# Editing a nanobody against an ALFIN-LIKE protein

The starting design is a 125-residue nanobody that sits mainly on a run of strand residues in its target, the PHD finger protein ALFIN-LIKE from flowering plants (possibly a single domain). All structures and changes in binding here are computed predictions, not laboratory measurements.

Target: MASVSSSPRTVEEIFKDYSSRRGGIVRALTDDVDEFYGLCDPEKDNLCLYGHSNETWEVSLPAEEVPPELPEPALGINFARDGMTRSDWLSLIAVHSDCWLLSVAFYLGGISFLGHAFSDCF

Starting design: QVQLVESGGGLVQAGGSLRLACIASGRTDTIYATAWFRQAPGKEREFVAAINWLSGSTYYGESVKGRFTISRDNAKNTVYLQMNRLKPEDTAVYFCAATRSGGLSYDRPNLYRFWGQGTQVTVSS

Computed backbone of the complex, before any changes:
Amino acid sequence: MASVSSSPRTVEEIFKDYSSRRGGIVRALTDDVDEFYGLCDPEKDNLCLYGHSNETWEVSLPAEEVPPELPEPALGINFARDGMTRSDWLSLIAVHSDCWLLSVAFYLGGISFLGHAFSDCF
Amino acid sequence: QVQLVESGGGLVQAGGSLRLACIASGRTDTIYATAWFRQAPGKEREFVAAINWLSGSTYYGESVKGRFTISRDNAKNTVYLQMNRLKPEDTAVYFCAATRSGGLSYDRPNLYRFWGQGTQVTVSS
């Protein structure tokens, strides 16, 4: 298996990665929504929704490992689940996920210094 | 982090049975599914069976359906593969795999993030 160098990714590679992660998240919020909803138990520790570059979704605790990381998604999405309607909650998760997907795309695009500065404006 | 350890492999005559075990340790509380895959020399990795930890639903590859049974012991974080009526064609290294992710078919290797080291099963004629 060939490893990818530390060179910046092309625009096409970034769009493909973005689209794949978005596809995973959309599946969690649509086709797999009953499973997603059930996994986001308000009684558990803070949970996140991730979209992966292989078009999968994952609900898990925030990463504890040391390696270089992608920007973190919204934490504790499960805590609000039972405090609002299902429709309102899913809309909130969709908004958080859109923001996360954009932050990952900017990070992968090599705008790390300028991207961090722009992130501070939000 | 999840670690998977397989056991129960070995040599068996055709028509015999073996029971493989996959013991999960580490942060197992968010595991979504566990599967078995196998790989014979010179062949592509083949899906054998999977079990969803939330629903208990099971899935089988066509070549093993009716002969193999996957099950889970919740108390021990252990997933078993009971292999009956074994054939020489079942000879392979059997890998346990687990995932916290949904959204792909259970027979897709790239659904699974965590992999054991494998256990050899050899079926003699």

Numbering is sequential along each chain rather than following an antibody scheme.

In the binder's CDR3, G102 makes a backbone-to-backbone hydrogen bond with target W57, and L104 rests on target T56. Binder R100 leans on target E58, with which binder R113 forms a salt bridge. The binder's G103 and N110 hydrogen-bond through backbone to target R27 and N54, respectively. In CDR1, binder Y32 lies against the target's helical E35 and L39, hydrogen-bonding to E35, while binder R27 reaches target L61 and E64.

Each step edits the running best and is compared with it.

## Step 1: L54I

With L54I on the binder, predicted binding is far up on the starting design. The CDR2 leucine has no steady contact, whereas isoleucine settles against target E35 and L39. Branching closer to the backbone probably presents its nonpolar surface better to this helix. Elsewhere, binder D29 gains a backbone hydrogen bond to target K44, while the Y32 and N110 hydrogen bonds disappear. L54I is carried forward.

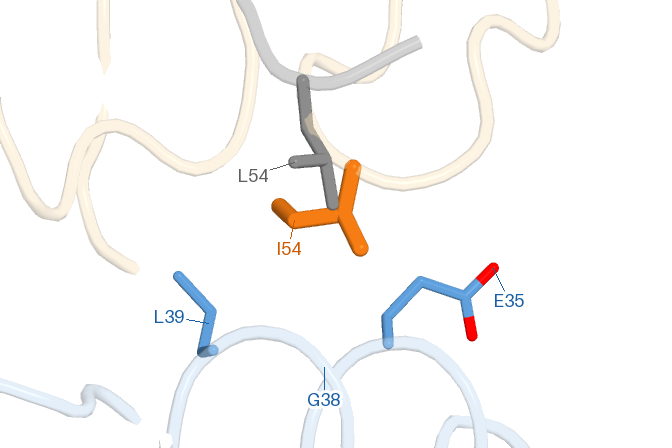
L54I near target E35, G38 and L39, with the old side chain gray, the new one orange and target residues blue. Dashes in these pictures mark polar contacts in a single prediction; the text counts only contacts that most of the models share.

## Step 2: S55I+S101L

For the binder carrying S55I+S101L, modelled association is favored over the running best. Both serines only graze the target. Now I55 in CDR2 rests on target E35, and L101 in CDR3 on target T56 and E58. Glutamate has a nonpolar stem, which these larger side chains plausibly cover. Binder T30 also gains contact with target V59. Both edits are kept, though their contributions cannot be separated.

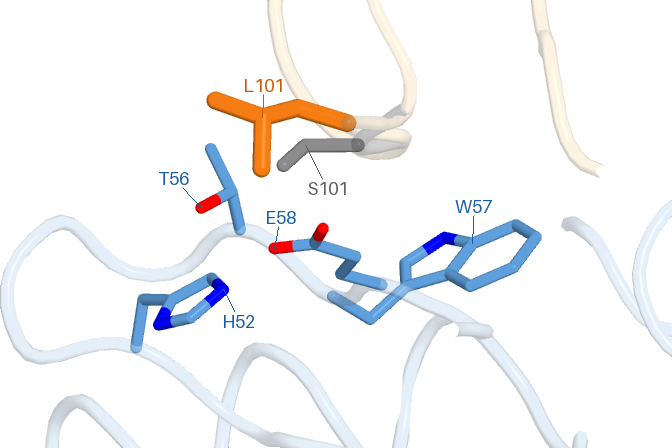
S101L beside target H52, T56, W57 and E58.

## Step 3: L104D

The predicted verdict on L104D is much worse binding. The CDR3 leucine lies against target T56, but the aspartate variant yields no reliable pose, so its contacts are unknown. Added negative charge may be unwelcome on this acid-rich face. The edit is dropped.

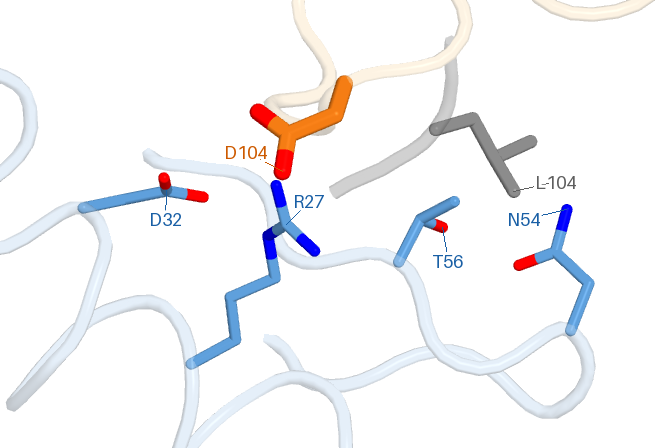
L104D laid onto the earlier pose, with target R27, D32, N54 and T56.

## Step 4: G102R+G103Q

Against the target, G102R+G103Q makes for a far worse binder in the prediction. Binder G102 supplies the backbone bond to target W57, while G103 brushes target R27, D32, E55 and W57. The variant cannot be placed with confidence. Glycine permits close approach and unusual backbone angles, either of which this CDR3 stretch may need. Neither edit is kept.

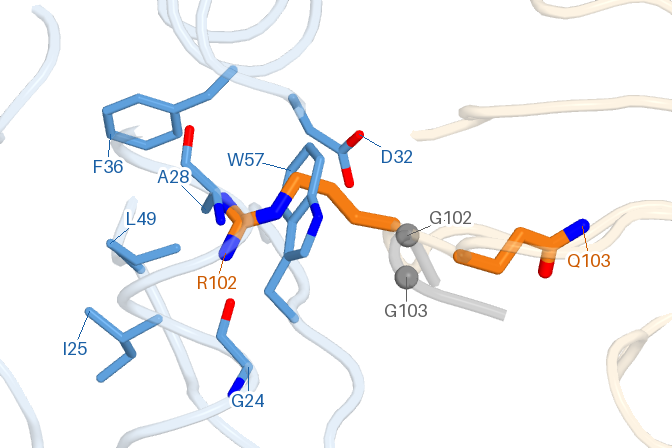
G102R+G103Q laid onto the earlier pose, with nearby target residues including A28, D32, F36 and W57.

## Step 5: Y32L+L104G

Y32L+L104G is predicted to strengthen binding. In CDR1, leucine keeps the tyrosine's contacts with target E35 and W57 and adds L39, perhaps fitting better between helix and strand. Glycine at 104 gives up most of the contact with target T56.

Binder N52 now rests on and hydrogen-bonds to target E35, and the G103 backbone bonds to target D32, while binder R27 loses its salt bridge to target E64. Either edit could drive this resettling, and both enter the running best.

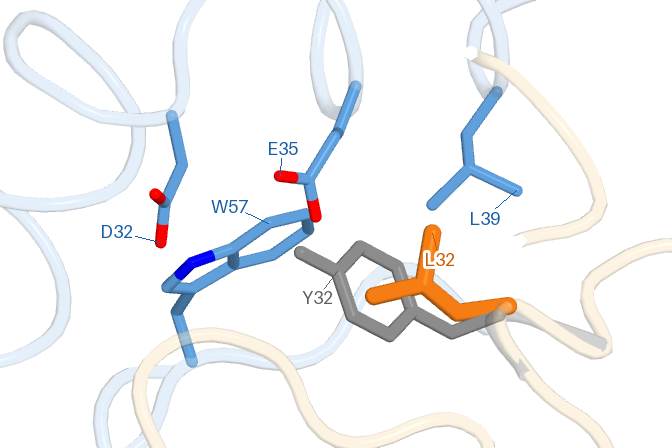
Y32L among target D32, E35, L39 and W57.

## Step 6: L101N+G103W

In the L101N+G103W variant, predicted recognition of the target is far poorer. Beforehand, binder L101 covers target E58 and G103 bonds to target D32; afterwards, no dependable pose emerges. Asparagine offers less nonpolar surface, and tryptophan may crowd the close backbone approach. Either could be responsible, and both are discarded.

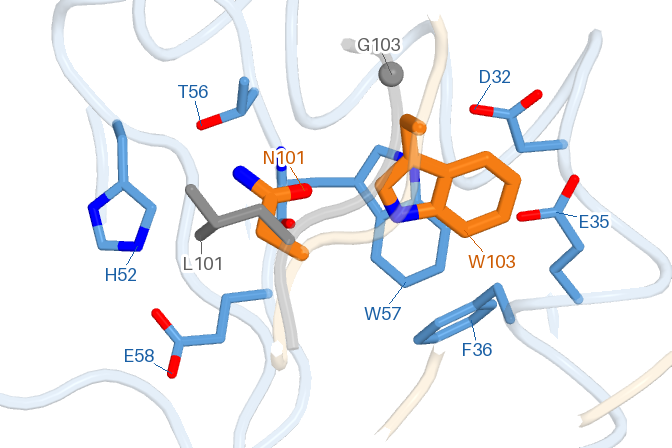
L101N+G103W laid onto the earlier pose, with target residues including D32, F36, W57 and E58.

## Step 7: G102D

G102D sends predicted binding far below the running best. The glycine bonds to the backbone of target W57, and the aspartate variant has no trustworthy pose. This time the edit stands alone. Since the variant with positively charged arginine here also fares badly, limited room or backbone geometry is a likelier common cause than charge. Glycine stays.

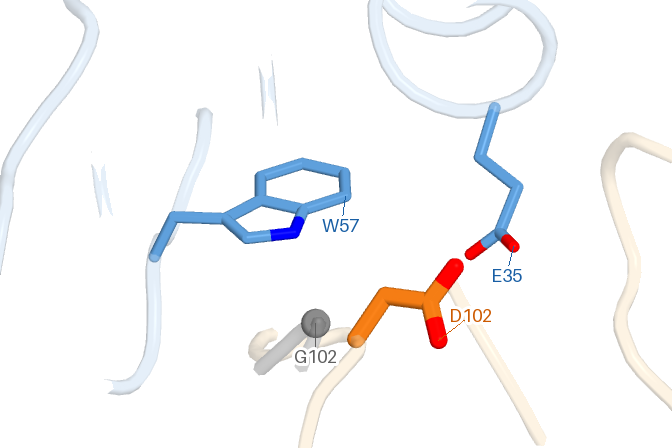
G102D laid onto the earlier pose, beside target E35 and W57.

## Step 8: T30M+L101V

With T30M+L101V, modelled association is strongly disfavored. In CDR1, T30 nestles against target L47, V59 and S60 and hydrogen-bonds to the V59 backbone; methionine retains only L47. Valine at 101 still touches target E58 and adds T56, while binder R100 gains a hydrogen bond to target S60. The visible losses suggest methionine fits poorly, but valine cannot be cleared. Both are dropped.

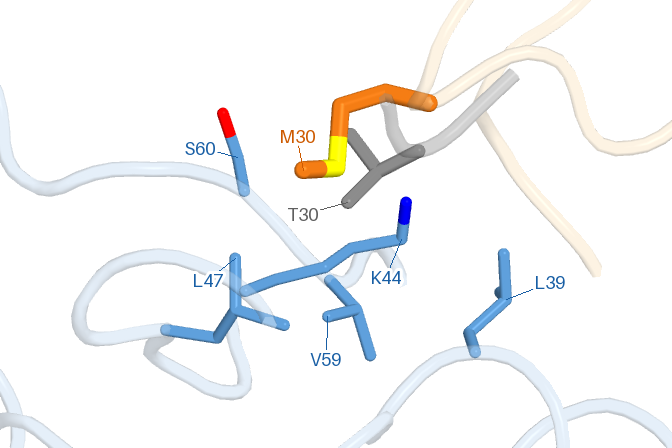
T30M near target L39, K44, L47, V59 and S60.

## Step 9: Y106F+R113H

For Y106F+R113H, the predicted verdict is roughly steady binding. Position 106 in CDR3 only skims target E35, with or without its hydroxyl. Histidine at 113 loses the salt bridge to target E58 and finds no lasting replacement. That bridge therefore seems to contribute little, perhaps because water competes for the charges. The running best is unchanged.

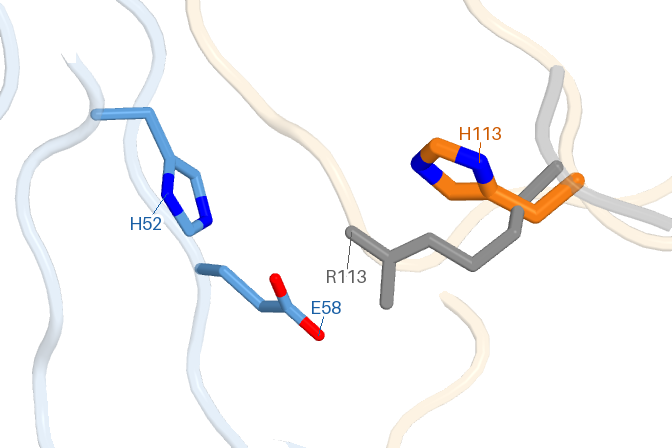
R113H near target H52 and E58.

## Step 10: L32I+R100K

L32I+R100K makes for a worse binder in the model. Isoleucine at 32 keeps target L39 and W57 but loses E35, while lysine at 100 rests on target E58 as arginine does. Binder T30 slips off target L47, and binder R27 regains its bridge to target E64. Altered branching may loosen the CDR1 fit, though lysine could also contribute. Neither is kept.

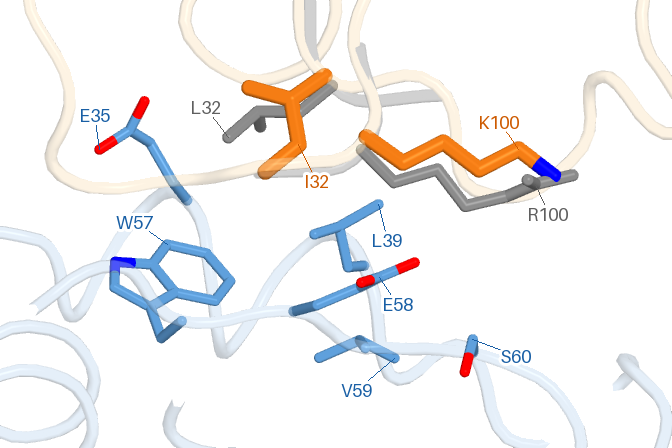
L32I+R100K with target E35, L39 and W57 through S60.

## Step 11: I55L

I55L leaves predicted binding about as it is. Isoleucine touches target D34 and E35, leucine only E35, and binder N52 no longer packs against E35. These small losses apparently matter little, suggesting some latitude among similarly sized aliphatic side chains. I55 remains.

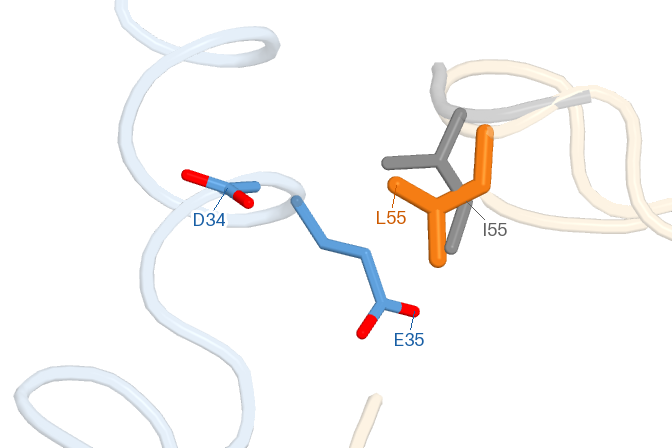
I55L beside target D34 and E35.

## Step 12: I55Y+G104H

In the I55Y+G104H variant, computed recognition is much poorer. Binder I55 lies on target D34 and E35, and G104 hardly meets target T56; with both replaced, the pose becomes uncertain. Either ring could disturb the fit, although earlier designs accommodate leucine at 104, so size alone is an incomplete explanation there. Both edits are dropped.

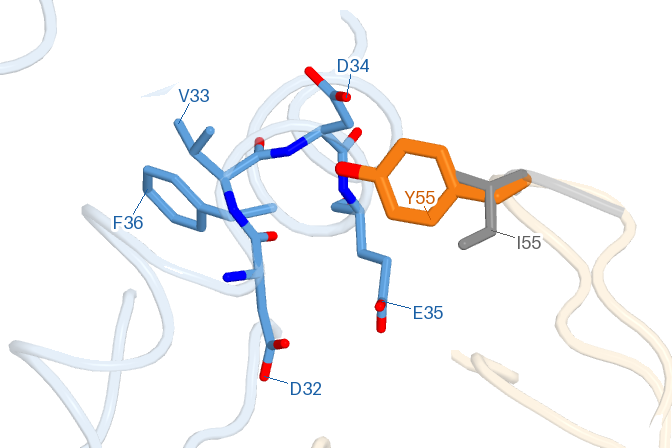
I55Y laid onto the earlier pose, with target D32 through F36.

## Step 13: T30A+Y106F

With T30A+Y106F, predicted binding is essentially flat. Alanine keeps contact with target V59 but loses L47, S60 and the hydrogen bond. Phenylalanine at 106 again just skims target E35. Binder R100 gains contact with target S60, while binder N52 stops packing on E35. Threonine's hydrogen bond thus looks dispensable, so its loss alone probably does not explain step 8. The running best stands.

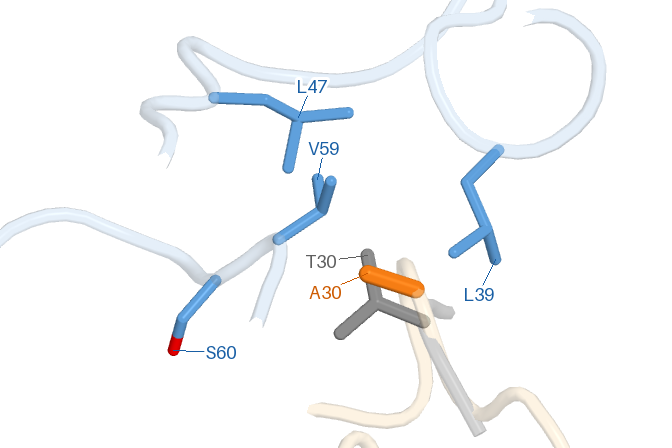
T30A near target L39, L47, V59 and S60.

## Step 14: T30Y

For the binder carrying T30Y, modelled association is disfavored. Tyrosine reaches target L47 and L61 but gives up threonine's hold on V59 and S60. Taken with the methionine and alanine variants, this suggests that position 30 needs to be small enough to stay against V59. T30 is retained.

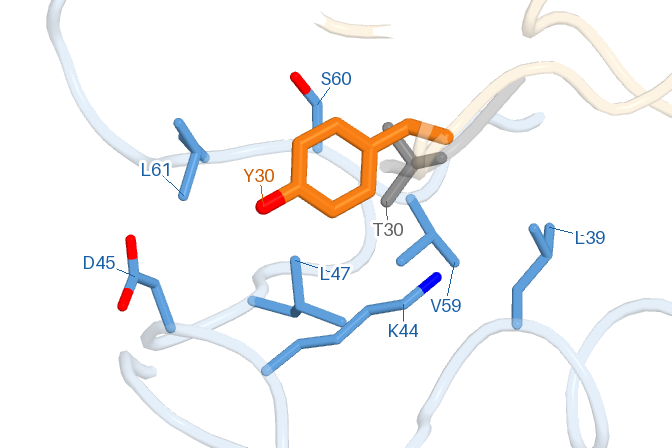
T30Y with nearby target residues including L47, V59, S60 and L61.

## Step 15: I54L

The predicted verdict on I54L, which restores the starting residue, is worse binding. Both side chains touch target E35, G38 and L39, so their own contacts do not explain the difference. However, binder N52 loses its packing on target E35, and binder I55 loses target D34. Isoleucine may seat the whole CDR2 loop better, and it stays.

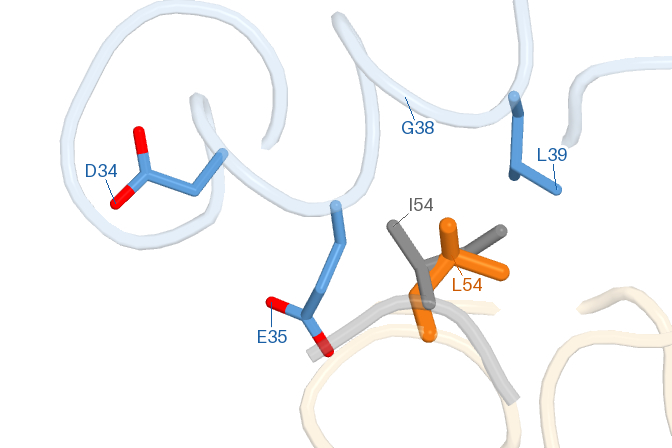
I54L beside target D34, E35, G38 and L39.

## The best design

The overall best comes from step 5 and carries Y32L+L54I+S55I+S101L+L104G. It has a confidently modelled interface and is predicted to bind far better than the start.

Final design: QVQLVESGGGLVQAGGSLRLACIASGRTDTILATAWFRQAPGKEREFVAAINWIIGSTYYGESVKGRFTISRDNAKNTVYLQMNRLKPEDTAVYFCAATRLGGGSYDRPNLYRFWGQGTQVTVSS

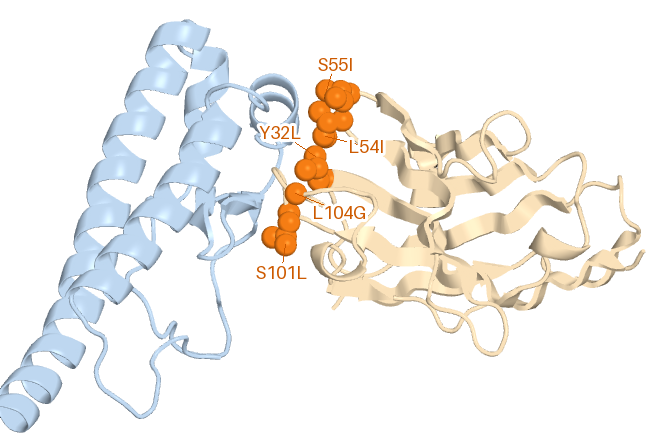
The final complex, with the target pale blue, the binder pale orange and side chains that differ from the start as orange spheres.

## What this target wants

The predictions favor aliphatic side chains on the target's helical patch around E35 and L39. Binder I54 has the clearest support, with isoleucine preferred to leucine. Beside it, position 55 accepts either, L32 spans to target W57, and N52 hydrogen-bonds to target E35.

Along the target's strand, they favor a small binder residue at 30 against V59, and glycine at 102 for the backbone bond to W57. Binder G103 bonds to target D32, and R100 and L101 cover target E58, though these three are only ever edited alongside others. The R113 salt bridge and Y106 hydroxyl appear optional.

The models argue against replacing G102, placing bulk at 30, or putting aspartate at 104. Paired edits also counsel caution with larger residues at 103 and rings at 55 or 104. Overall, close shape matching appears to count for more than any single salt bridge.